Editing a nanobody against an EthD family reductase

The target is an EthD family reductase from an Actinomycetes bacterium, and the sequence used here may be one domain of it. The binder, a nanobody, meets it at a site formed from helices and neighbouring loops.

Target sequence: MSKSMLLVLTNPVPGKEAEFEAWYEQQHVPEVLDIPGYVAASRWKKSHLVWPSGRPSVDQSRAALYTVEGDLEEAINALTSRVADGTIVLPDCIDIESIGITPYEFISDTE

Starting nanobody: EVQLVESGGGLVQPGGSLRLSCTTSTSNLWLYGLGWYRQAPGKQRELVASISRAGITNYADSMKGRFTISRDNARNTVFLEMNNLTTEDTAVYYCNAVARGLSGRLLDYWGQGTQVTVSS

Here is the predicted structure of the unmutated complex.
Amino acid sequence: MSKSMLLVLTNPVPGKEAEFEAWYEQQHVPEVLDIPGYVAASRWKKSHLVWPSGRPSVDQSRAALYTVEGDLEEAINALTSRVADGTIVLPDCIDIESIGITPYEFISDTE
Amino acid sequence: EVQLVESGGGLVQPGGSLRLSCTTSTSNLWLYGLGWYRQAPGKQRELVASISRAGITNYADSMKGRFTISRDNARNTVFLEMNNLTTEDTAVYYCNAVARGLSGRLLDYWGQGTQVTVSS
Repeated sequence: MSKSMLLVLTNPVPGKEAEFEAWYEQQHVPEVLDIPGYVAASRWKKSHLVWPSGRPSVDQSRAALYTVEGDLEEAINALTSRVADGTIVLPDCIDIESIGITPYEFISDTE
Repeated sequence: EVQLVESGGGLVQPGGSLRLSCTTSTSNLWLYGLGWYRQAPGKQRELVASISRAGITNYADSMKGRFTISRDNARNTVFLEMNNLTTEDTAVYYCNAVARGLSGRLLDYWGQGTQVTVSS
């Protein structure tokens, strides 16, 4: 069984941060985890601390990491089709213009 | 803000073909409905073809069977394949991207256009 990660970088719409957090945690993550292949999720907020040698390389203030097992292309298509047909609804508290999604394939674990 | 850049226009003889491309600056094109419009001198801008997020296409009556819209979300690009062109197809062709949130807010972006000229 192949293992992958889907890194989802997002911004809440300014002024709608509380609505964004509630929606993401209470509705969105559960909906994504109901999709075949999506087996785990974690959510992260960008730290106010910056790396000493430079600026952060991303503009988004939130990250979600989804663990995907099985065929990655099928998992991507399953998510995108549900968004496209309205089964998964993106509310007006998420900034759709700044969404960044990158699939990664597993290499190794370190102890 | 999404920027749209059309290409592939030019001069072509009647009966000829052209393929227009529209490259977008967003990595999230899959969240937009897409369209091609055209405007001939002295006329109103008119819909040529549209394609929804789900891939559902719609064509103006005069383009039926001659034009094909497609999208490549992985490359953030939308295409218009135009066949059997006539002088009536001479116009500036514009790419369009539209998205709506639950509140009904319209995100509506347009390219600068590419000229298509059909003449013998």

The site runs roughly from target Thr80 to Ile99, mixing hydrophobic side chains with the acidic Asp92 and Glu97. Residues are numbered sequentially along each chain, without an antibody scheme. Every structure and effect described here comes from computational prediction, with nothing measured. Each variant is compared with the template, the best design so far.

The first edit is Asn28Tyr in CDR1, where the asparagine hydrogen-bonds to the backbone of target Ile96 and Ile99 and rests against Ile99. The variant is predicted to bind more weakly, and its placement is uncertain. A bulky ring probably cannot reproduce the short amide's backbone bonds.

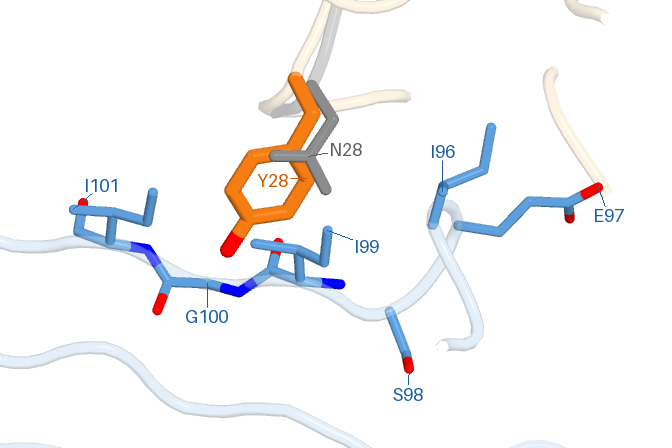
Asn28Tyr overlaid on the template's pose near target Ile96 and Ile99, with the old side chain gray, the new one orange and target residues blue. These views use one predicted model apiece and draw its polar contacts as dashes; the text counts only contacts that most of the models share.

Tyr32Met replaces a CDR1 ring that only grazes target Ile96 and Glu97. The edit is predicted to be damaging. No reliable pose emerges, but the tyrosine may contribute more than its light contacts suggest.

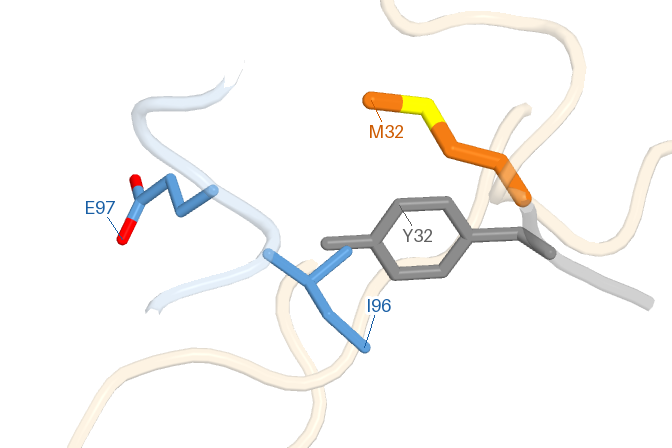
Tyr32Met beside target Ile96 and Glu97.

In CDR3, Leu102Phe, Ser103Asp and Leu107Arg come together. Leu102 lies against target Val89 and Pro91, Ser103 hydrogen-bonds to target Asp92, and Leu107 touches target Ile96 and Glu97. Predicted binding is weaker, with no dependable structure to help divide the blame.

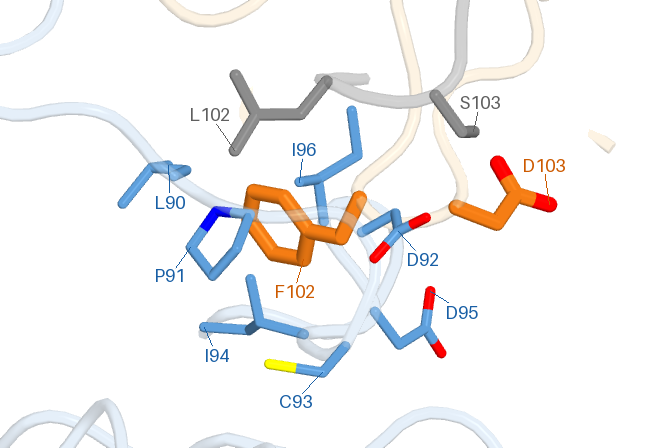
Leu102Phe and Ser103Asp overlaid on the template's pose, along target Leu90 to Ile96.

Ser103Asp alone changes just the binder's hydrogen-bond partner for target Asp92. This too is predicted to be damaging. The pose is unresolved, but repulsion between neighbouring carboxylates is a likely cause.

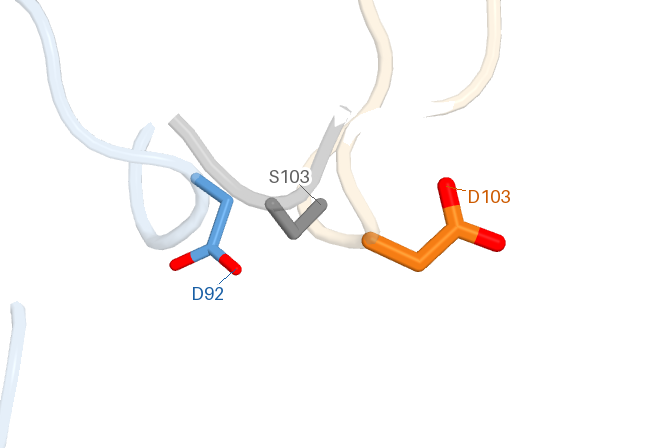
Ser103Asp overlaid on the template's pose beside target Asp92.

The next variant combines Ser27Arg, Tyr32Gly and Tyr109Pro. Ser27 brushes target Ile99, Tyr32 grazes target Ile96 and Glu97, and Tyr109 in CDR3 hydrogen-bonds to that glutamate. It is predicted to bind more weakly and cannot be placed reliably. Removing both tyrosines may strip support from around Glu97 or reshape the loops.

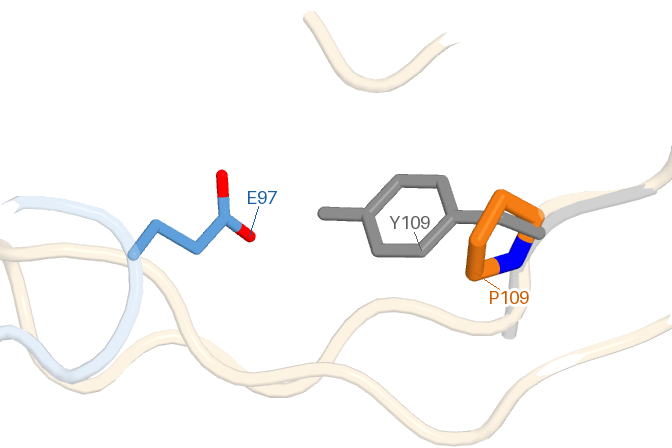
Tyr109Pro overlaid on the template's pose beside target Glu97.

Asn28Arg, Trp30Phe and Ala99Val change the backbone-bonding asparagine, a CDR1 tryptophan lying on target Thr80 and Val83, and a CDR3 alanine just reaching target Ile96. The set is predicted to be damaging. Its geometry is uncertain, though losing the binder's Asn28 may again contribute.

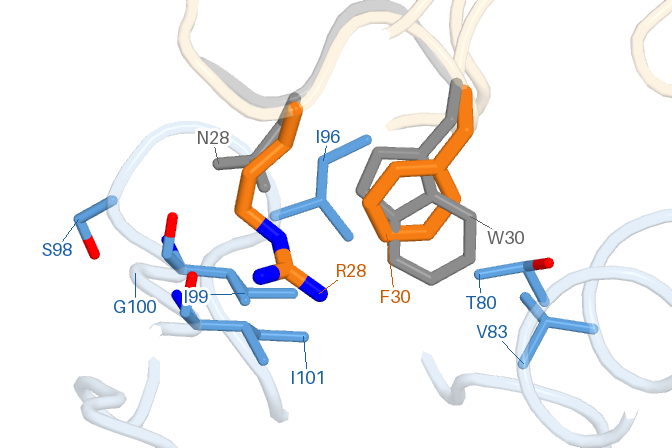
Asn28Arg and Trp30Phe overlaid on the template's pose near target Thr80, Val83, Ile96 and Ile99.

In CDR2, Arg53Asn replaces an arginine that touches target Ala84 and hydrogen-bonds to the backbone of Val83 and Ala84. The edit is predicted to be tolerated, and the template stays. Asparagine keeps the Ala84 contact without the hydrogen bonds, suggesting that those bonds add little.

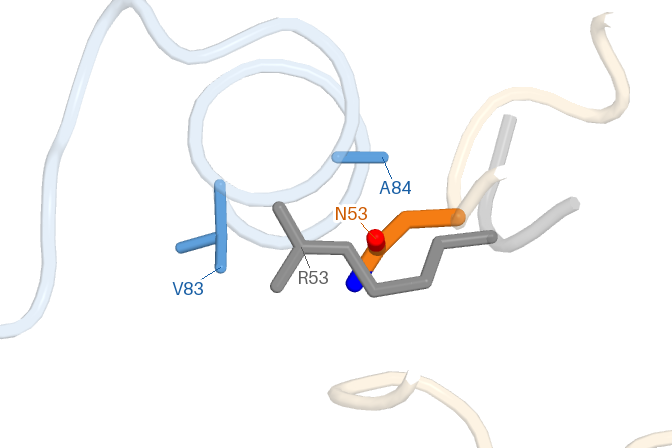
Arg53Asn beside target Val83 and Ala84.

Arg53Pro replaces the same arginine at target Val83 and Ala84. This variant is predicted to bind more tightly and becomes the template. Proline rests on Ala84, while elsewhere binder Ser103 loses its bond to target Asp92. Since asparagine also touches Ala84, the gain may come from proline stiffening the loop.

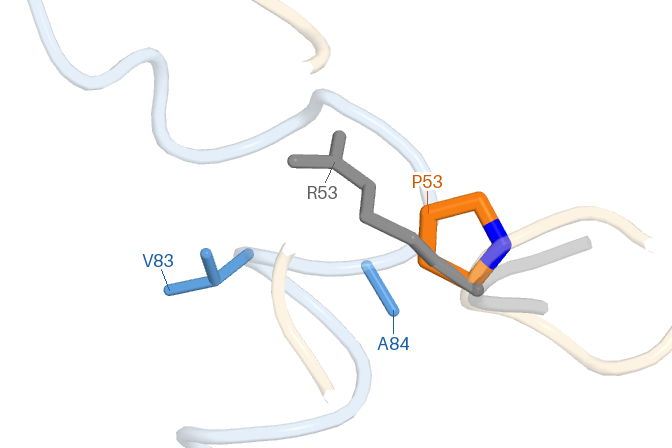
Arg53Pro beside target Val83 and Ala84.

Leu34Val, Pro53Thr and Arg100Thr follow. Leu34 in CDR1 has no lasting target contact, Pro53 sits on target Ala84, and Arg100 in CDR3 skims target Gly86. The variant is predicted to bind far more weakly, with no trustworthy pose. Losing proline's rigidity may matter, but the edits cannot be separated.

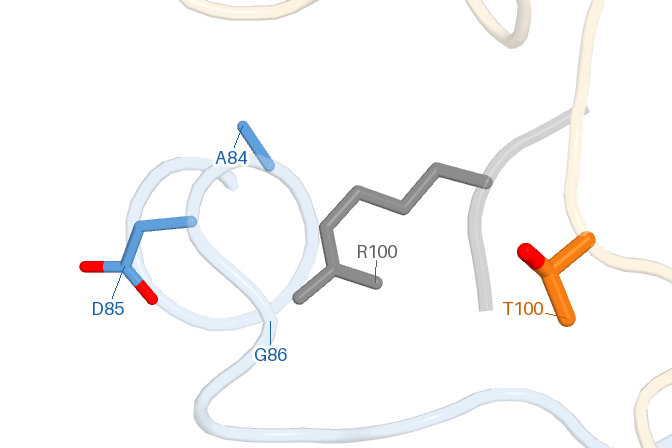
Arg100Thr overlaid on the template's pose near target Ala84, Asp85 and Gly86.

Ala54Pro alters a CDR2 residue in faint contact with target Ala84. It is predicted to be damaging. The new proline makes fuller contact with Ala84, so contacts do not explain the loss; consecutive prolines may strain the loop.

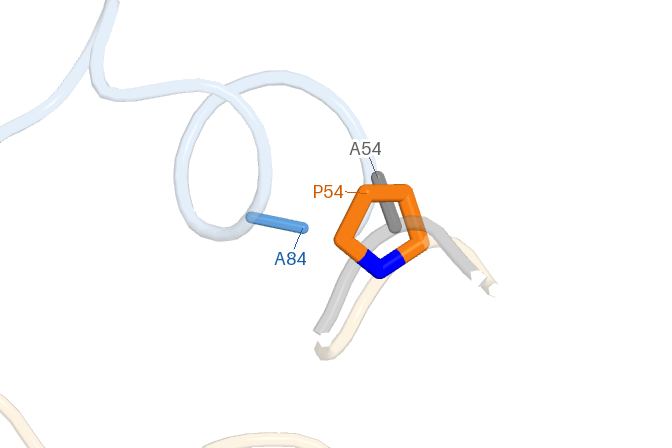
Ala54Pro beside target Ala84.

Next come Ser27Thr, Tyr32Arg and Gly104Tyr. In this template Ser27 brushes target Glu97 and Ile99, Tyr32 leans on target Ile96 and hydrogen-bonds to Glu97, and Gly104 in CDR3 makes no persistent contact. Predicted binding is much weaker, and the pose is uncertain. The result fits a need for Tyr32, although the other edits could share responsibility.

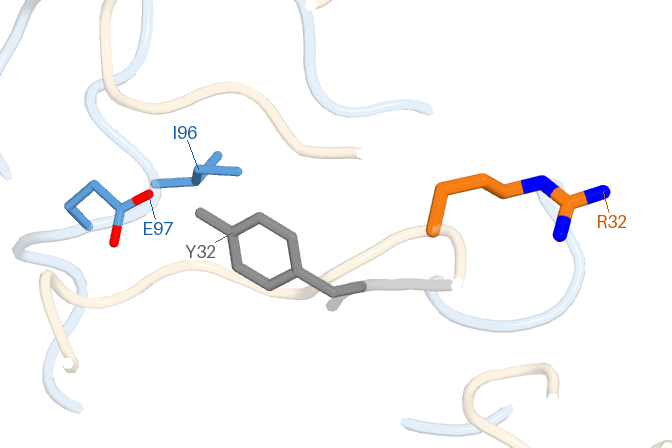
Tyr32Arg overlaid on the template's pose near target Ile96 and Glu97.

Gly101Leu adds a side chain in CDR3, where glycine scarcely reaches target Leu90. The variant is predicted to bind far more tightly and becomes the template. Leu101 settles against target Asp92, binder Ser103 regains its hydrogen bond to that aspartate, and binder Arg105 forms a salt bridge with it. Binder Leu102 also gains a backbone-to-backbone bond with target Leu90, though Asn28 no longer rests against target Ile99. Replacing a flexible glycine plausibly organizes CDR3 so that its neighbours engage together.

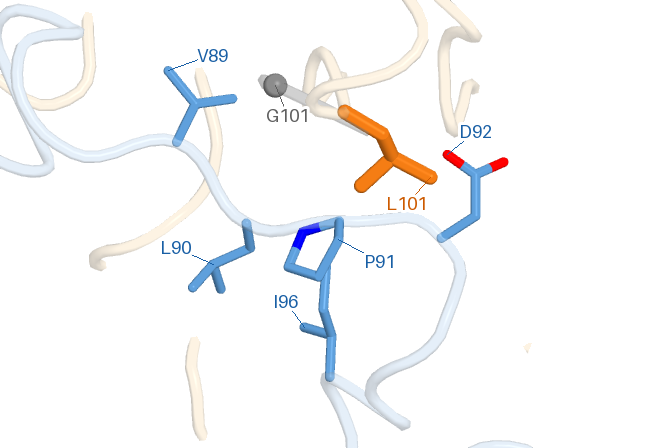
Gly101Leu among target Val89, Leu90, Pro91, Asp92 and Ile96.

Ile56Asp, Leu102Lys and Leu106Glu put charges into CDR2 and CDR3. Of the old residues, only Leu102 consistently meets the target, at Val89, Pro91 and the Leu90 backbone. The set is predicted to be tolerated and is not carried forward. Lys102 keeps those contacts, probably helped by its long hydrocarbon stem, and adds a hydrogen bond to target Gln27. Binder Asn28 again rests on target Ile99, yet these additions bring no net gain.

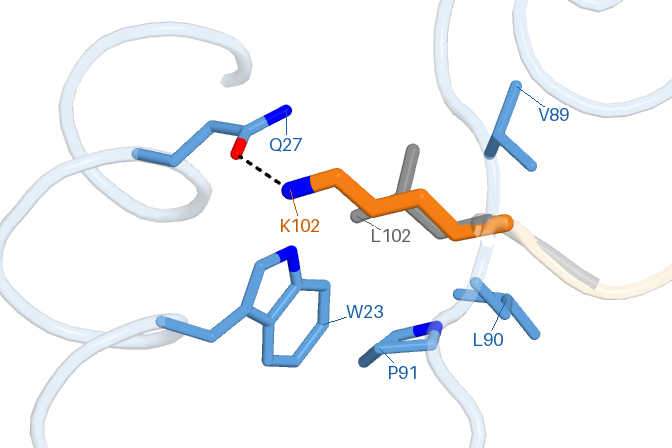
Leu102Lys with target Trp23, Gln27 and Val89 to Pro91.

Thr26His, Trp30Tyr and Ala54Val change a CDR1 threonine hydrogen-bonded to target Glu97, the tryptophan on target Thr80 and Val83, and the alanine near target Ala84. Together they are predicted to be severely damaging. His26 only grazes Glu97, Tyr30 merely brushes target Ile101, and binder Leu31 comes away from target Leu90. These CDR1 losses probably outweigh the contacts gained by Val54 with target Ala84 and Asp85, and by Asn28 with target Ile99.

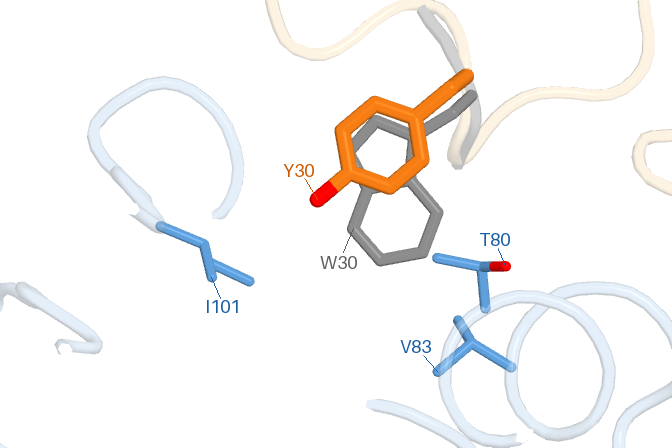
Trp30Tyr with target Thr80, Val83 and Ile101.

Another variant joins Leu34Met, Ala99Tyr and Leu102Lys. Neither Leu34 nor Ala99 has a stable target contact here, while Leu102 lies along target Val89 to Pro91. The combination is predicted to be advantageous and becomes the template. Tyr99 nestles against target Leu90 and Ile96 and hydrogen-bonds to the Leu90 backbone. Lys102 keeps the leucine's contacts and reaches target Gln27, and Met34 stays off the interface. Because Lys102 also appears in a neutral variant, Tyr99 is the likeliest contributor, but no variant isolates it.

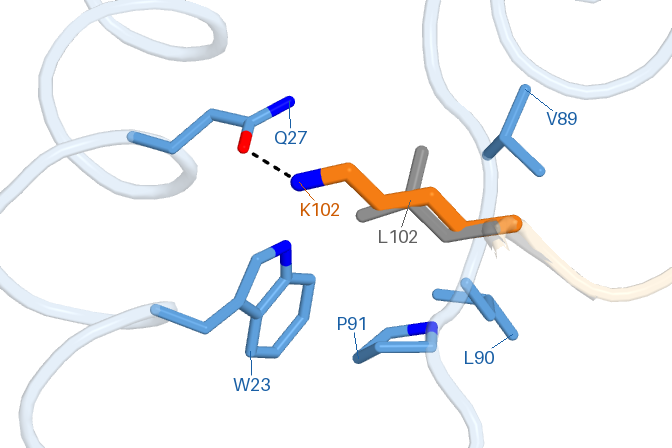
Leu102Lys near target Trp23, Gln27, Val89, Leu90 and Pro91.

Ser27Asp places an acid where serine lightly touches target Glu97. It is predicted to be tolerated, leaving the template unchanged. The aspartate's contact is just as marginal, which may be why the like charges cost little.

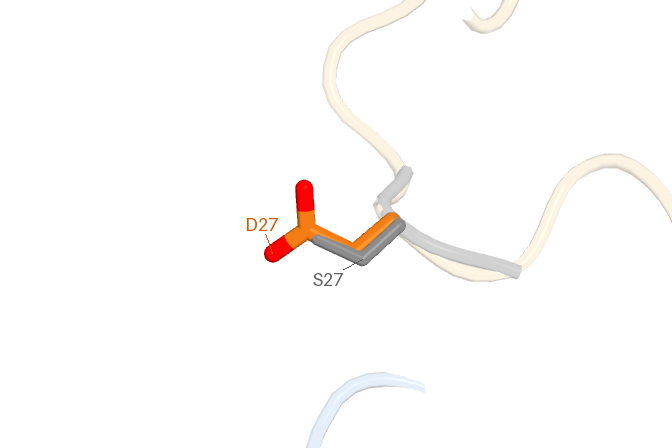
Ser27Asp, with no target residue close enough to be drawn.

The best design carries Leu34Met, Arg53Pro, Ala99Tyr, Gly101Leu and Leu102Lys. It is predicted to bind far more tightly than the starting nanobody, and its interface is modelled with confidence.

Final nanobody: EVQLVESGGGLVQPGGSLRLSCTTSTSNLWLYGMGWYRQAPGKQRELVASISPAGITNYADSMKGRFTISRDNARNTVFLEMNNLTTEDTAVYYCNAVYRLKSGRLLDYWGQGTQVTVSS

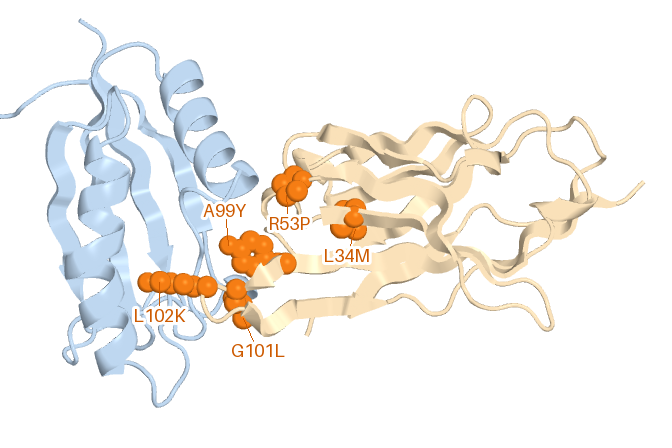
The final complex, with the target pale blue, the binder pale orange and side chains that differ from the start as orange spheres.

The predictions favor a CDR3 fitted to the target loop from Val89 to Asp92. On the binder, that means leucine at 101, a small neutral hydrogen-bond partner at 103 and a positive arginine at 105, all facing Asp92. Position 102 accepts leucine or lysine across target Val89 and Pro91, and tyrosine at 99 appears to suit target Leu90 and Ile96.

In CDR1, they favor keeping Asn28 for its backbone bonds, Trp30 and Leu31 for hydrophobic contact, and the hydroxyl-bearing Thr26 and Tyr32 for target Glu97, with the clearest evidence for Asn28 and Tyr32. In CDR2, they favor proline at 53. They argue against an acid at binder position 103, a bulky residue at 28, loss of the tyrosine at 32 and a second proline at 54.